User: An arginine juts from an alanine-rich helix at the binding site of my target, a DUF3703 domain-containing protein.

Target: MPPALLEAFTAEMAAARAPGPVAQRWRAAERAHILSQPWPWPHARTHGVMLRLALRDRDVRETVGQLVRLAVAAPGSAAGKYPDGNTGRTRAGLTTPMPIPDDLAALLREAGVALRP

Starting nanobody: QVQLVESGGGLVQPGGSLRLSCAASGFNIKDYFMTWVRQAPGKGPEWIADIYGKVIQNRDDSTKGRFTISRDNAKNTLYLQMTSLKPEDTALYYCTAHDPSPDWYDPPPDYRGPGTQVTVSS

The predicted pose of the binder on its target:
């Protein structure tokens, strides 16, 4: 993972783990997921964080969805098979491409990550 | 011992500007995930912005474009530059620090300061 992306990823992972409003913690985890998908290990780590958030929320559907995603994240990234902009939430669908927030798209482009139309 | 101390609050007229400071001791702010949070009476805490490394995030749409987080690593001090202040910005403003180390065990303790009061009134 390039250093500039690693810095942004680390900030969002820290925000997801810090005490704070539940919605902001999930938003941070979703942004970390969008940045991390091309890399197997960082991608899997975002689902670990999301699993912990789902367990704290006592959300059974999200918990089950995160277990599945945790299992497939690293293989999917290694094969280059991941939907651009996907937030990683269960409601988003496992393979659903999503619009990338403009600030994250700029970071990915600066790091040389090809964004698929 | 770890300590965060905010300063720079006070009474200001609408449309005015303030710069808040958060002086840190006992750790280097360059290595920490640093935030500004505000809390008005009767409301929950509002996460304004955070900074880690070169990455700045504005978390609150109502202050986006008006409030700017920054830091001076040599002075070990975090700043919040506030402009175009409105009465609804009246709140206690405080900073927090979190170790961002990627770790699966218990997170390190939160550090937060006592806060500095900002009152925006005619």
């Amino acid at each position: 993972m390039p250093p500039a992306l690693l810095e942004a990823f680390t900030a969002e992972m820290a925000a997801a783990r810090a005490p704070g409003p539940v919605a902001q913690r999930w938003r941070a985890a979703e942004r970390a997921h969008i940045l991390s998908q091309p890399w197997p290990w960082p991608h899997a780590r975002t689902h670990g964080v999301m699993l912990r958030l789902a367990l704290r929320d006592r959300d059974v559907r999200e918990t089950v969805g995160q277990l599945v995603r945790l299992a497939v994240a690293a293989p999917g990234s290694a094969a280059g098979k991941y939907p651009d902009g996907n937030t990683g939430r269960t409601r988003a669908g496992l393979t659903t491409p999503m619009p990338i927030p403009d600030d994250l798209a700029a970071l990915l482009r600066e790091a040389g990550v090809a964004l698929r139309p | 011992q770890v300590q965060l101390v905010e300063s720079g609050g006070g009474l200001v007229q609408p449309g005015g500007s303030l710069r808040l400071s958060c002086a840190a001791s006992g750790f280097n702010i360059k290595d920490y995930f640093m935030t500004w949070v505000r809390q008005a009476p009767g409301k929950g805490p509002e996460w304004i912005a955070d900074i880690y490394g070169k990455v700045i995030q504005n978390r609150d749409d109502s202050t986006k474009g008006r409030f700017t987080i920054s830091r001076d690593n040599a002075k070990n001090t975090l700043y919040l530059q506030m402009t175009s202040l409105k009465p609804e910005d009246t709140a206690l403003y405080y900073c927090t620090a979190h170790d961002p180390s990627p770790d699966w065990y218990d997170p390190p303790p939160d550090y937060r300061g006592p806060g500095t009061q900002v009152t925006v009134s005619s």

How should I read the variants?

Reply: Compare each with the current lead, the best design so far. All structures and binding effects here are computed, not measured. Numbering is sequential along each chain rather than by antibody convention.

User: Binder Trp104, in CDR3, rests against target Arg45 and Gly48 and has a backbone hydrogen bond with Arg52. Which way does p.Trp104Ser shift affinity?

Reply: Neither way; predicted affinity is about unchanged, so the lead stays. Serine makes a backbone hydrogen bond with target Arg17, while binder Asp103 loses its own.

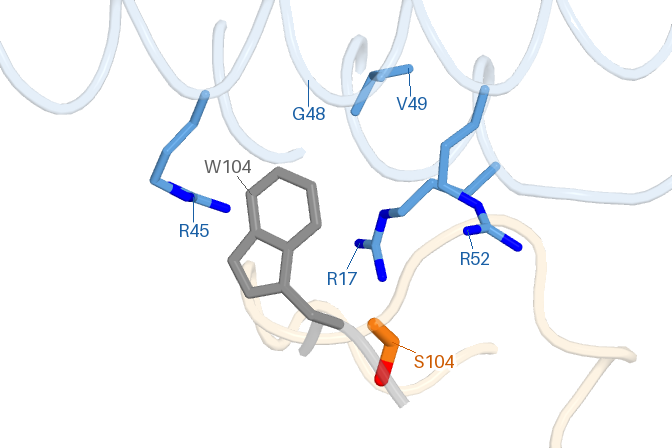
The p.Trp104Ser site, with the old side chain gray, the new one orange, and target residues including Arg17, Arg45 and Arg52 blue. Here and below, any dashes link polar atoms that lie close in one sampled model; the text follows the consensus of the predictions, so the two can differ.

User: Binder Gly53, in CDR2, grazes target Glu7. Is p.Gly53Tyr good or bad for binding?

Reply: Bad, by prediction, and no reliable pose emerges. The loop may need glycine's flexibility or lack room for a ring.

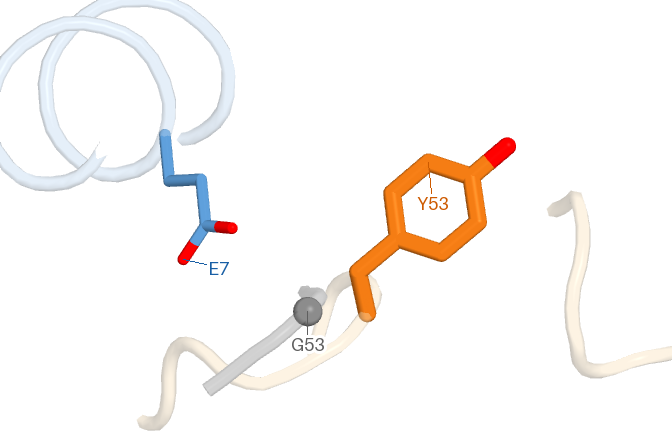
The p.Gly53Tyr substitution beside target Glu7.

User: Binder His98, in CDR3, lies against target Ala18. What does p.His98Arg do to affinity?

Reply: Nothing meaningful; computed affinity holds steady. Arginine keeps that contact, though binder Asp103 loses its bond to target Arg17, and binder Trp104 releases target Gly48 and Arg52. Histidine stays.

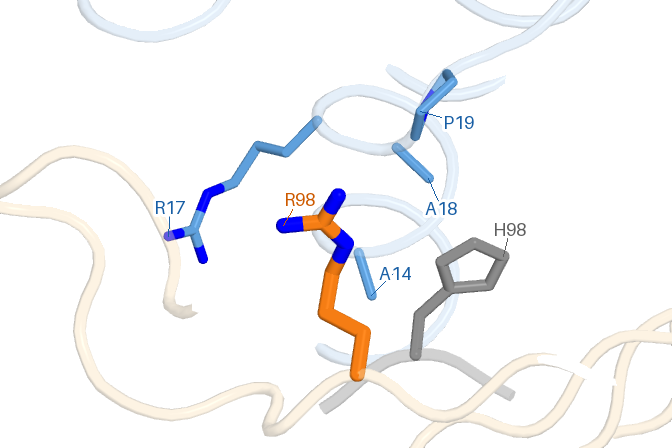
The p.His98Arg substitution near target Ala14, Ala18 and Pro19.

User: Does p.Trp104Tyr, changing the ring that meets target Arg45, Gly48 and Arg52, weaken or strengthen binding?

Reply: Neither; modelled binding is steady. Tyrosine only brushes target Met13, Arg45, Val49 and Arg52, and binder Asp103 loses its bond to target Arg17. Close packing here seems dispensable.

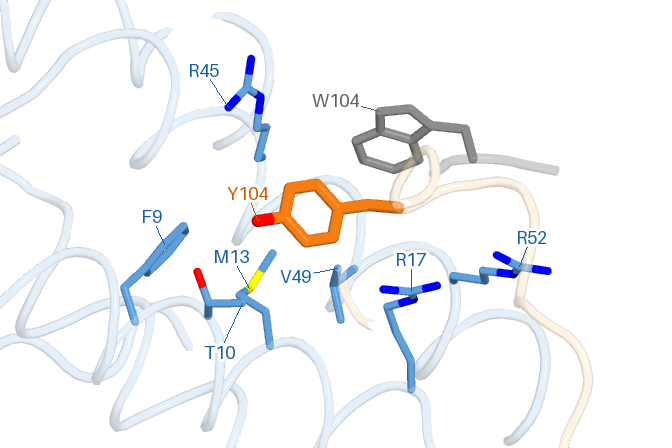
The p.Trp104Tyr substitution among target Met13, Arg45, Val49 and Arg52.

User: Would one expect p.Trp104Ile, replacing that same ring with a branched chain, to bind less well than the current lead?

Reply: No, comparable binding is expected. Isoleucine finds no lasting contact, again suggesting that this position contributes little. The lead keeps tryptophan.

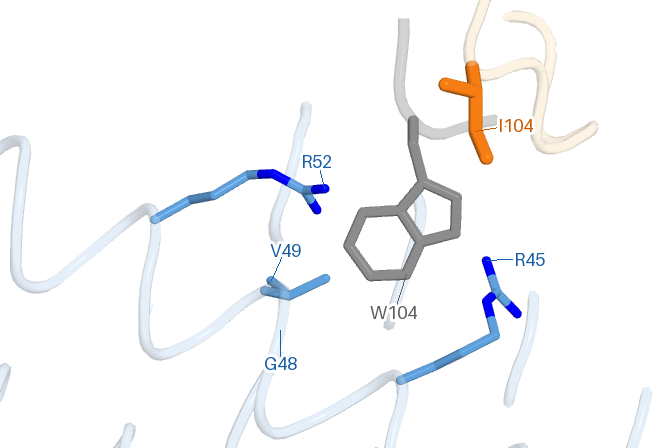
The p.Trp104Ile substitution with target Arg45, Gly48, Val49 and Arg52.

User: Binder Tyr52, in CDR2, covers target Glu7, Thr10 and Ala11. In which direction does p.Tyr52His move affinity?

Reply: Sharply downward, in the prediction, with no dependable pose. A smaller, more polar ring probably covers this stretch of helix poorly.

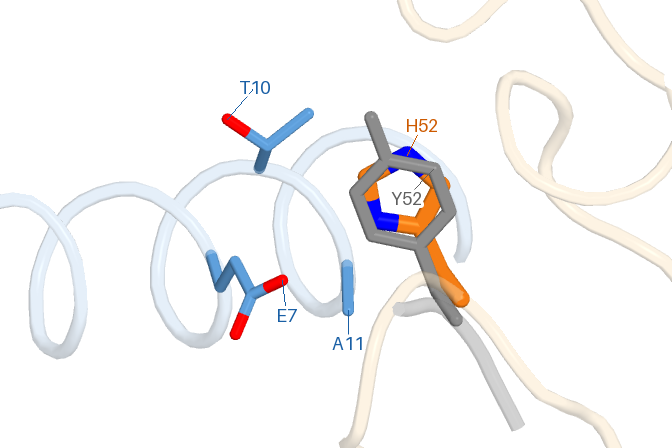
The p.Tyr52His substitution facing target Glu7, Thr10 and Ala11.

User: Binder Arg59, in CDR2, has a salt bridge with target Glu12 and a backbone hydrogen bond with Gln24, but sits near the target's positive Arg27 and Arg31. Good or bad: p.Arg59Gly?

Reply: Bad; predicted binding weakens, and the binder's placement is uncertain. Losing the side chain and loosening the backbone may outweigh any relief from repulsion.

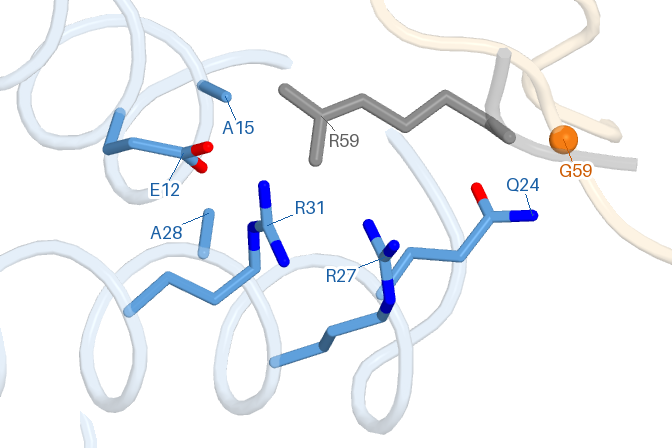
The p.Arg59Gly substitution near target Glu12, Gln24, Arg27 and Arg31.

User: What does p.Tyr52Asn do to affinity, replacing the ring over target Glu7, Thr10 and Ala11?

Reply: It lowers predicted affinity. There is no trustworthy pose, but a short amide plausibly cannot replace tyrosine's broad packing surface.

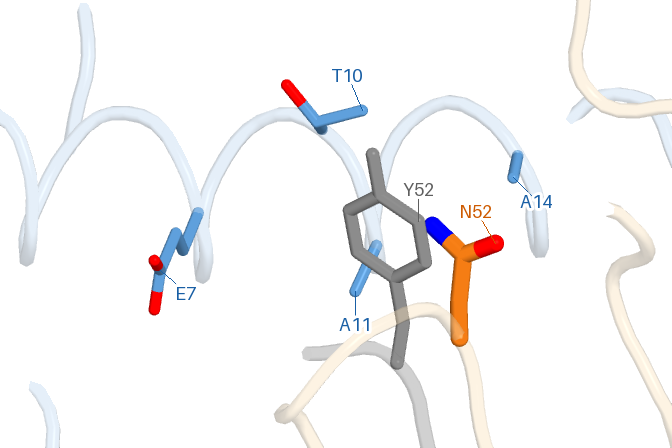
The p.Tyr52Asn substitution with target Glu7, Thr10, Ala11 and Ala14.

User: Does p.Trp104Arg weaken or strengthen binding, putting a charge where tryptophan meets target Arg45, Gly48 and Arg52?

Reply: Neither, as computed, so the lead stands. Backbone hydrogen bonds form from binder Arg104 to target Arg17 and from binder Pro102 to target Arg45, while binder Asp103 loses its bond. The position appears broadly tolerant.

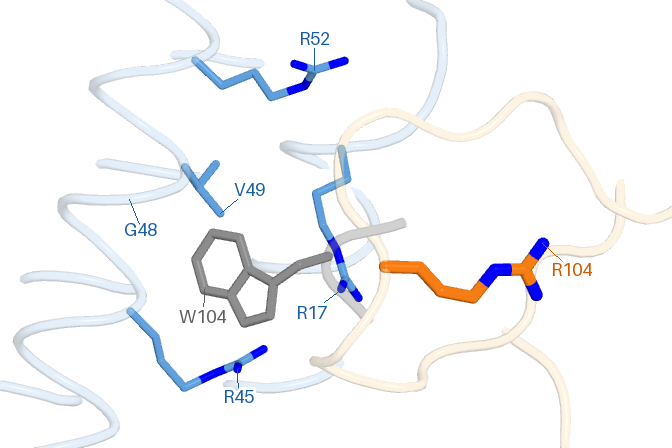
The p.Trp104Arg substitution among target Arg17, Arg45 and Arg52.

User: Binder Phe33, in CDR1, sits on target Ala11, Ala14 and Ala15, while binder Arg59 and His98 meet target Glu12 and Ala18, respectively. Should p.Phe33Leu/p.Arg59Tyr/p.His98Pro bind less well than the current lead?

Reply: Yes, far weaker binding is expected, without a credible pose. Reduced packing, a lost charge pair or proline's rigidity could each contribute, but their effects cannot be separated.

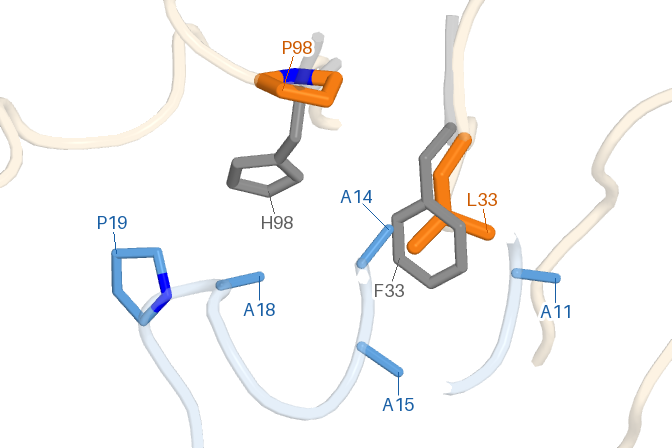
The p.Phe33Leu and p.His98Pro substitutions laid onto the earlier pose, near target Ala11, Ala14, Ala15 and Ala18.

User: Binder Lys54 and Asp103 make backbone hydrogen bonds with target Glu7 and Arg17, respectively, and binder Gln57 skims target Glu12 and Arg31. Which way does p.Lys54Asn/p.Gln57Asp/p.Asp103Met shift affinity?

Reply: Steeply downward, by prediction, leaving the pose unresolved. A more negative CDR2 may suit the target's glutamates poorly, though no single substitution can be blamed.

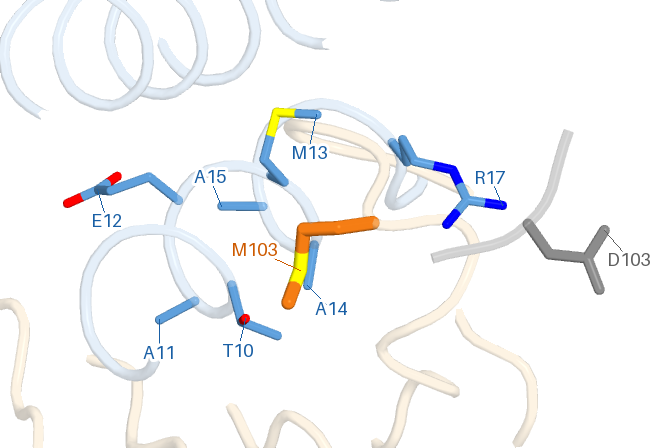
The p.Asp103Met substitution laid onto the earlier pose, near target Met13, Ala14 and Arg17.

User: Binder Asp110, in CDR3, touches target Pro19. Good or bad for binding: p.Asp110Tyr?

Reply: Good; predicted binding improves, and this becomes the current lead. Tyrosine keeps the contact, and an aromatic face probably suits proline's ring better than a carboxylate does. Elsewhere, binder Pro100 gains a backbone hydrogen bond with target Arg17, binder Asp103 a salt bridge with target Arg45, and binder Asp106 contact with target Arg52.

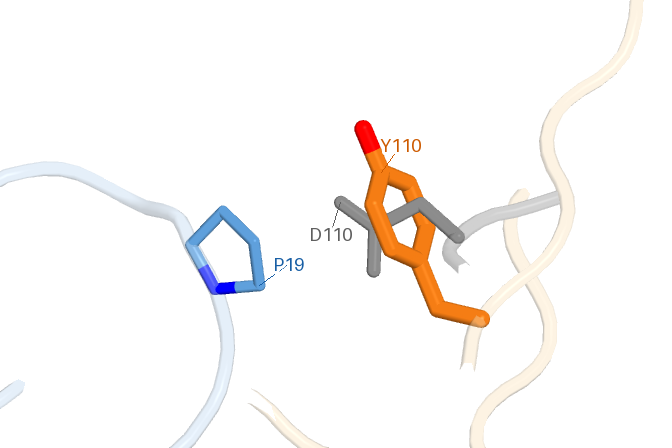
The p.Asp110Tyr substitution beside target Pro19.

User: Binder Tyr52 still spans target Glu7, Thr10 and Ala11. What does p.Tyr52Val do to affinity?

Reply: It lowers computed affinity. Valine reaches only target Ala11, and binder Lys54 loses its bond to target Glu7. Hydrophobicity without tyrosine's reach seems insufficient.

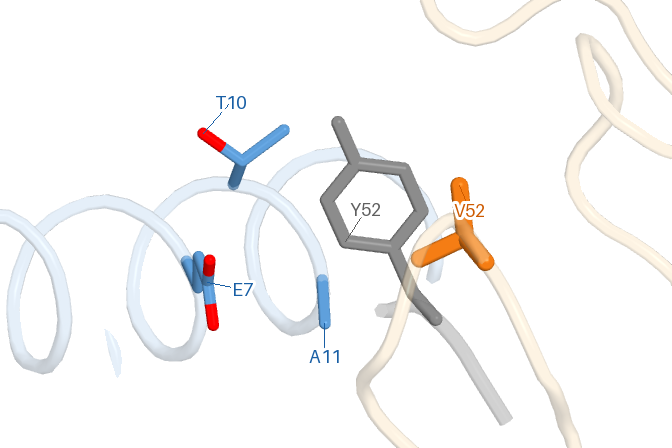
The p.Tyr52Val substitution facing target Glu7, Thr10 and Ala11.

User: Binder Phe33 covers the target's alanines, binder Arg59 pairs with target Glu12, and binder Asp103 pairs with target Arg17 and Arg45. Does p.Phe33Trp/p.Arg59Glu/p.Asp103Asn weaken or strengthen binding?

Reply: It greatly weakens modelled binding, and no convincing pose remains. Added bulk and disrupted salt bridges are both plausible causes.

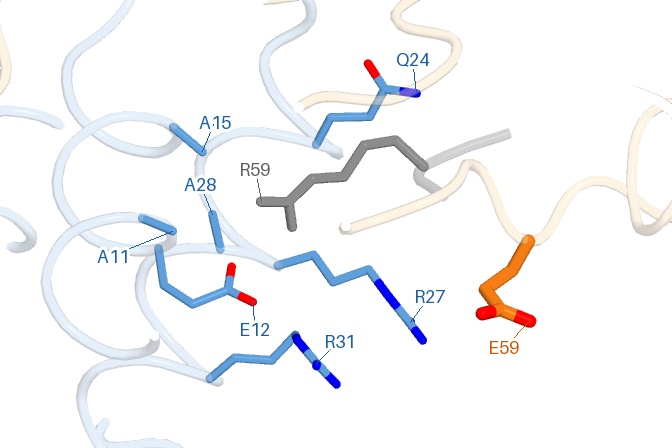
The p.Arg59Glu substitution laid onto the earlier pose, near target Glu12, Gln24, Arg27 and Arg31.

User: Binder Gln57, in CDR2, now hydrogen-bonds to target Arg31. Would one anticipate weaker binding from p.Gln57Ile?

Reply: No, better binding is expected, making this the current lead. Isoleucine nestles against target Ala11 and Glu12, probably extending the nonpolar cover over the helix. The binder's framework Trp47 trades contact with target Ala15 and Gln24 for packing and a hydrogen bond at Pro19. Binder Arg59 loses its salt bridge, so that pairing appears nonessential.

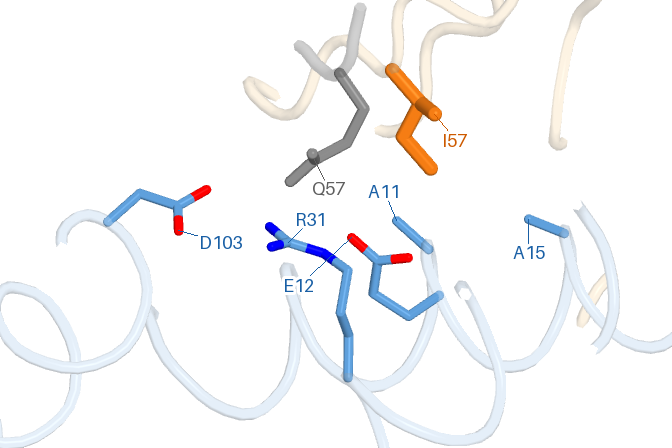
The p.Gln57Ile substitution near target Ala11, Glu12 and Arg31.

User: In this lead, binder His98, Asp103 and Asp106 have no consistent target contact. Which way does p.His98Leu/p.Asp103Leu/p.Asp106Glu move affinity?

Reply: Upward, by prediction, and all three carry forward. Binder Leu98 fits against target Ala14 and Ala18, binder Leu103 leans on target Arg45, and binder Leu103 and Glu106 make backbone hydrogen bonds with target Arg17. Added nonpolar packing may help, but the credit belongs to the set.

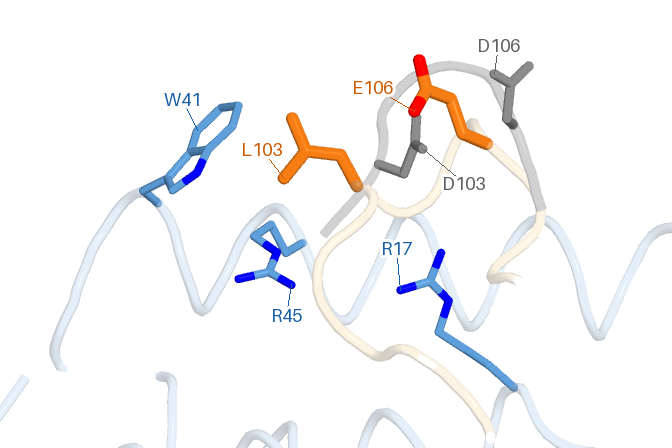
The p.Asp106Glu and p.Asp103Leu substitutions near target Arg17, Trp41 and Arg45, with the old binder laid onto the new pose.

User: Binder Phe33 still rests on target Ala11, Ala14 and Ala15. Is p.Phe33Trp alone good or bad?

Reply: Very bad; predicted binding falls steeply. Tryptophan touches the same alanines, so the contacts do not explain it. Perhaps the larger ring fits less snugly.

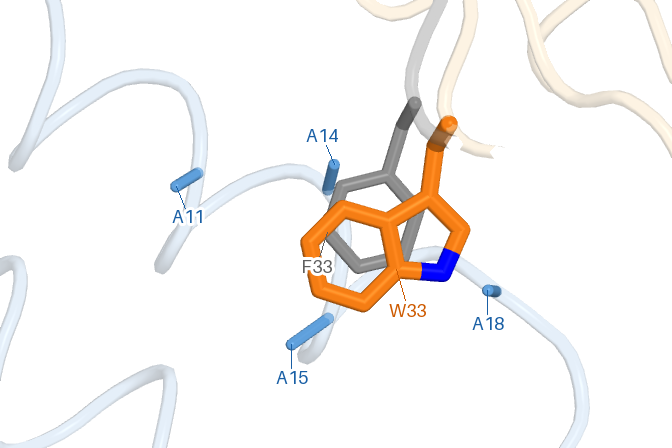
The p.Phe33Trp substitution over target Ala11, Ala14, Ala15 and Ala18.

User: With Phe33 on those alanines, binder Pro102 and Leu103 make backbone hydrogen bonds with target Arg17, and the leucine also touches target Arg45. What does p.Phe33Leu/p.Pro102Gly/p.Leu103Asp do to affinity?

Reply: It lowers predicted affinity. Binder Leu33 retains the alanine contacts, Gly102 scarcely reaches target Arg17, and binder Asp103 keeps the backbone bond but loses target Arg45. A looser loop or thinner packing could be responsible; neither is isolated.

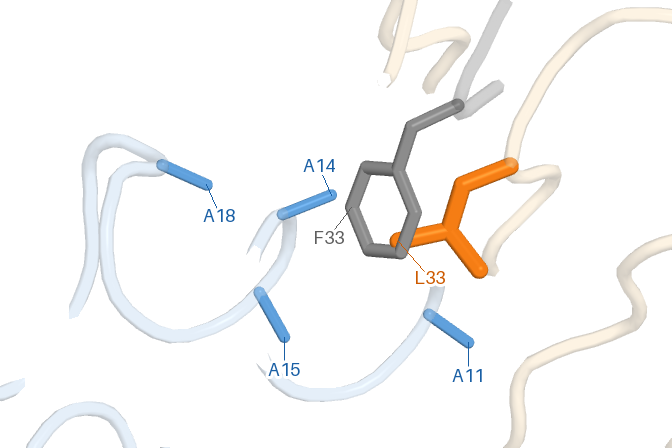
The p.Phe33Leu substitution over target Ala11, Ala14, Ala15 and Ala18.

User: Which design ranks best overall?

Reply: The one carrying p.Gln57Ile/p.His98Leu/p.Asp103Leu/p.Asp106Glu/p.Asp110Tyr. It is predicted to bind far better than the start, with moderate confidence in its interface.

Sequence: QVQLVESGGGLVQPGGSLRLSCAASGFNIKDYFMTWVRQAPGKGPEWIADIYGKVIINRDDSTKGRFTISRDNAKNTLYLQMTSLKPEDTALYYCTALDPSPLWYEPPPYYRGPGTQVTVSS

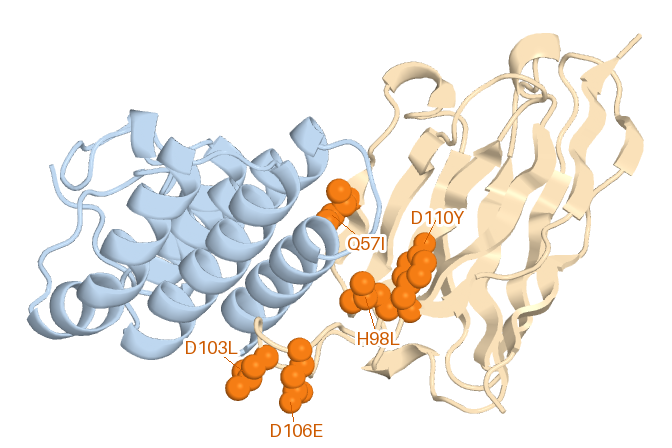
The whole final complex, with the target pale blue, the binder pale orange, and side chains differing from the start as orange spheres.

User: What does this target want from a binder?

Reply: The predictions favor close nonpolar cover of its alanine-rich helix, from binder Phe33, Tyr52, Val55 and Ile57, and aromatic rings against its Pro19 loop, from binder Trp47 and Tyr110. In CDR3 they favor Leu98, Leu103 and Glu106 as a group, combining packing with backbone hydrogen bonds to target Arg17. Binder position 104 accepts varied side chains, at least in the starting design.

They also favor keeping binder Gly53 and Arg59, the latter finally engaging target Gln24. On the binder, they argue against enlarging Phe33 to tryptophan, shrinking Tyr52, putting a bulky ring at position 53 or stripping the side chain from position 59.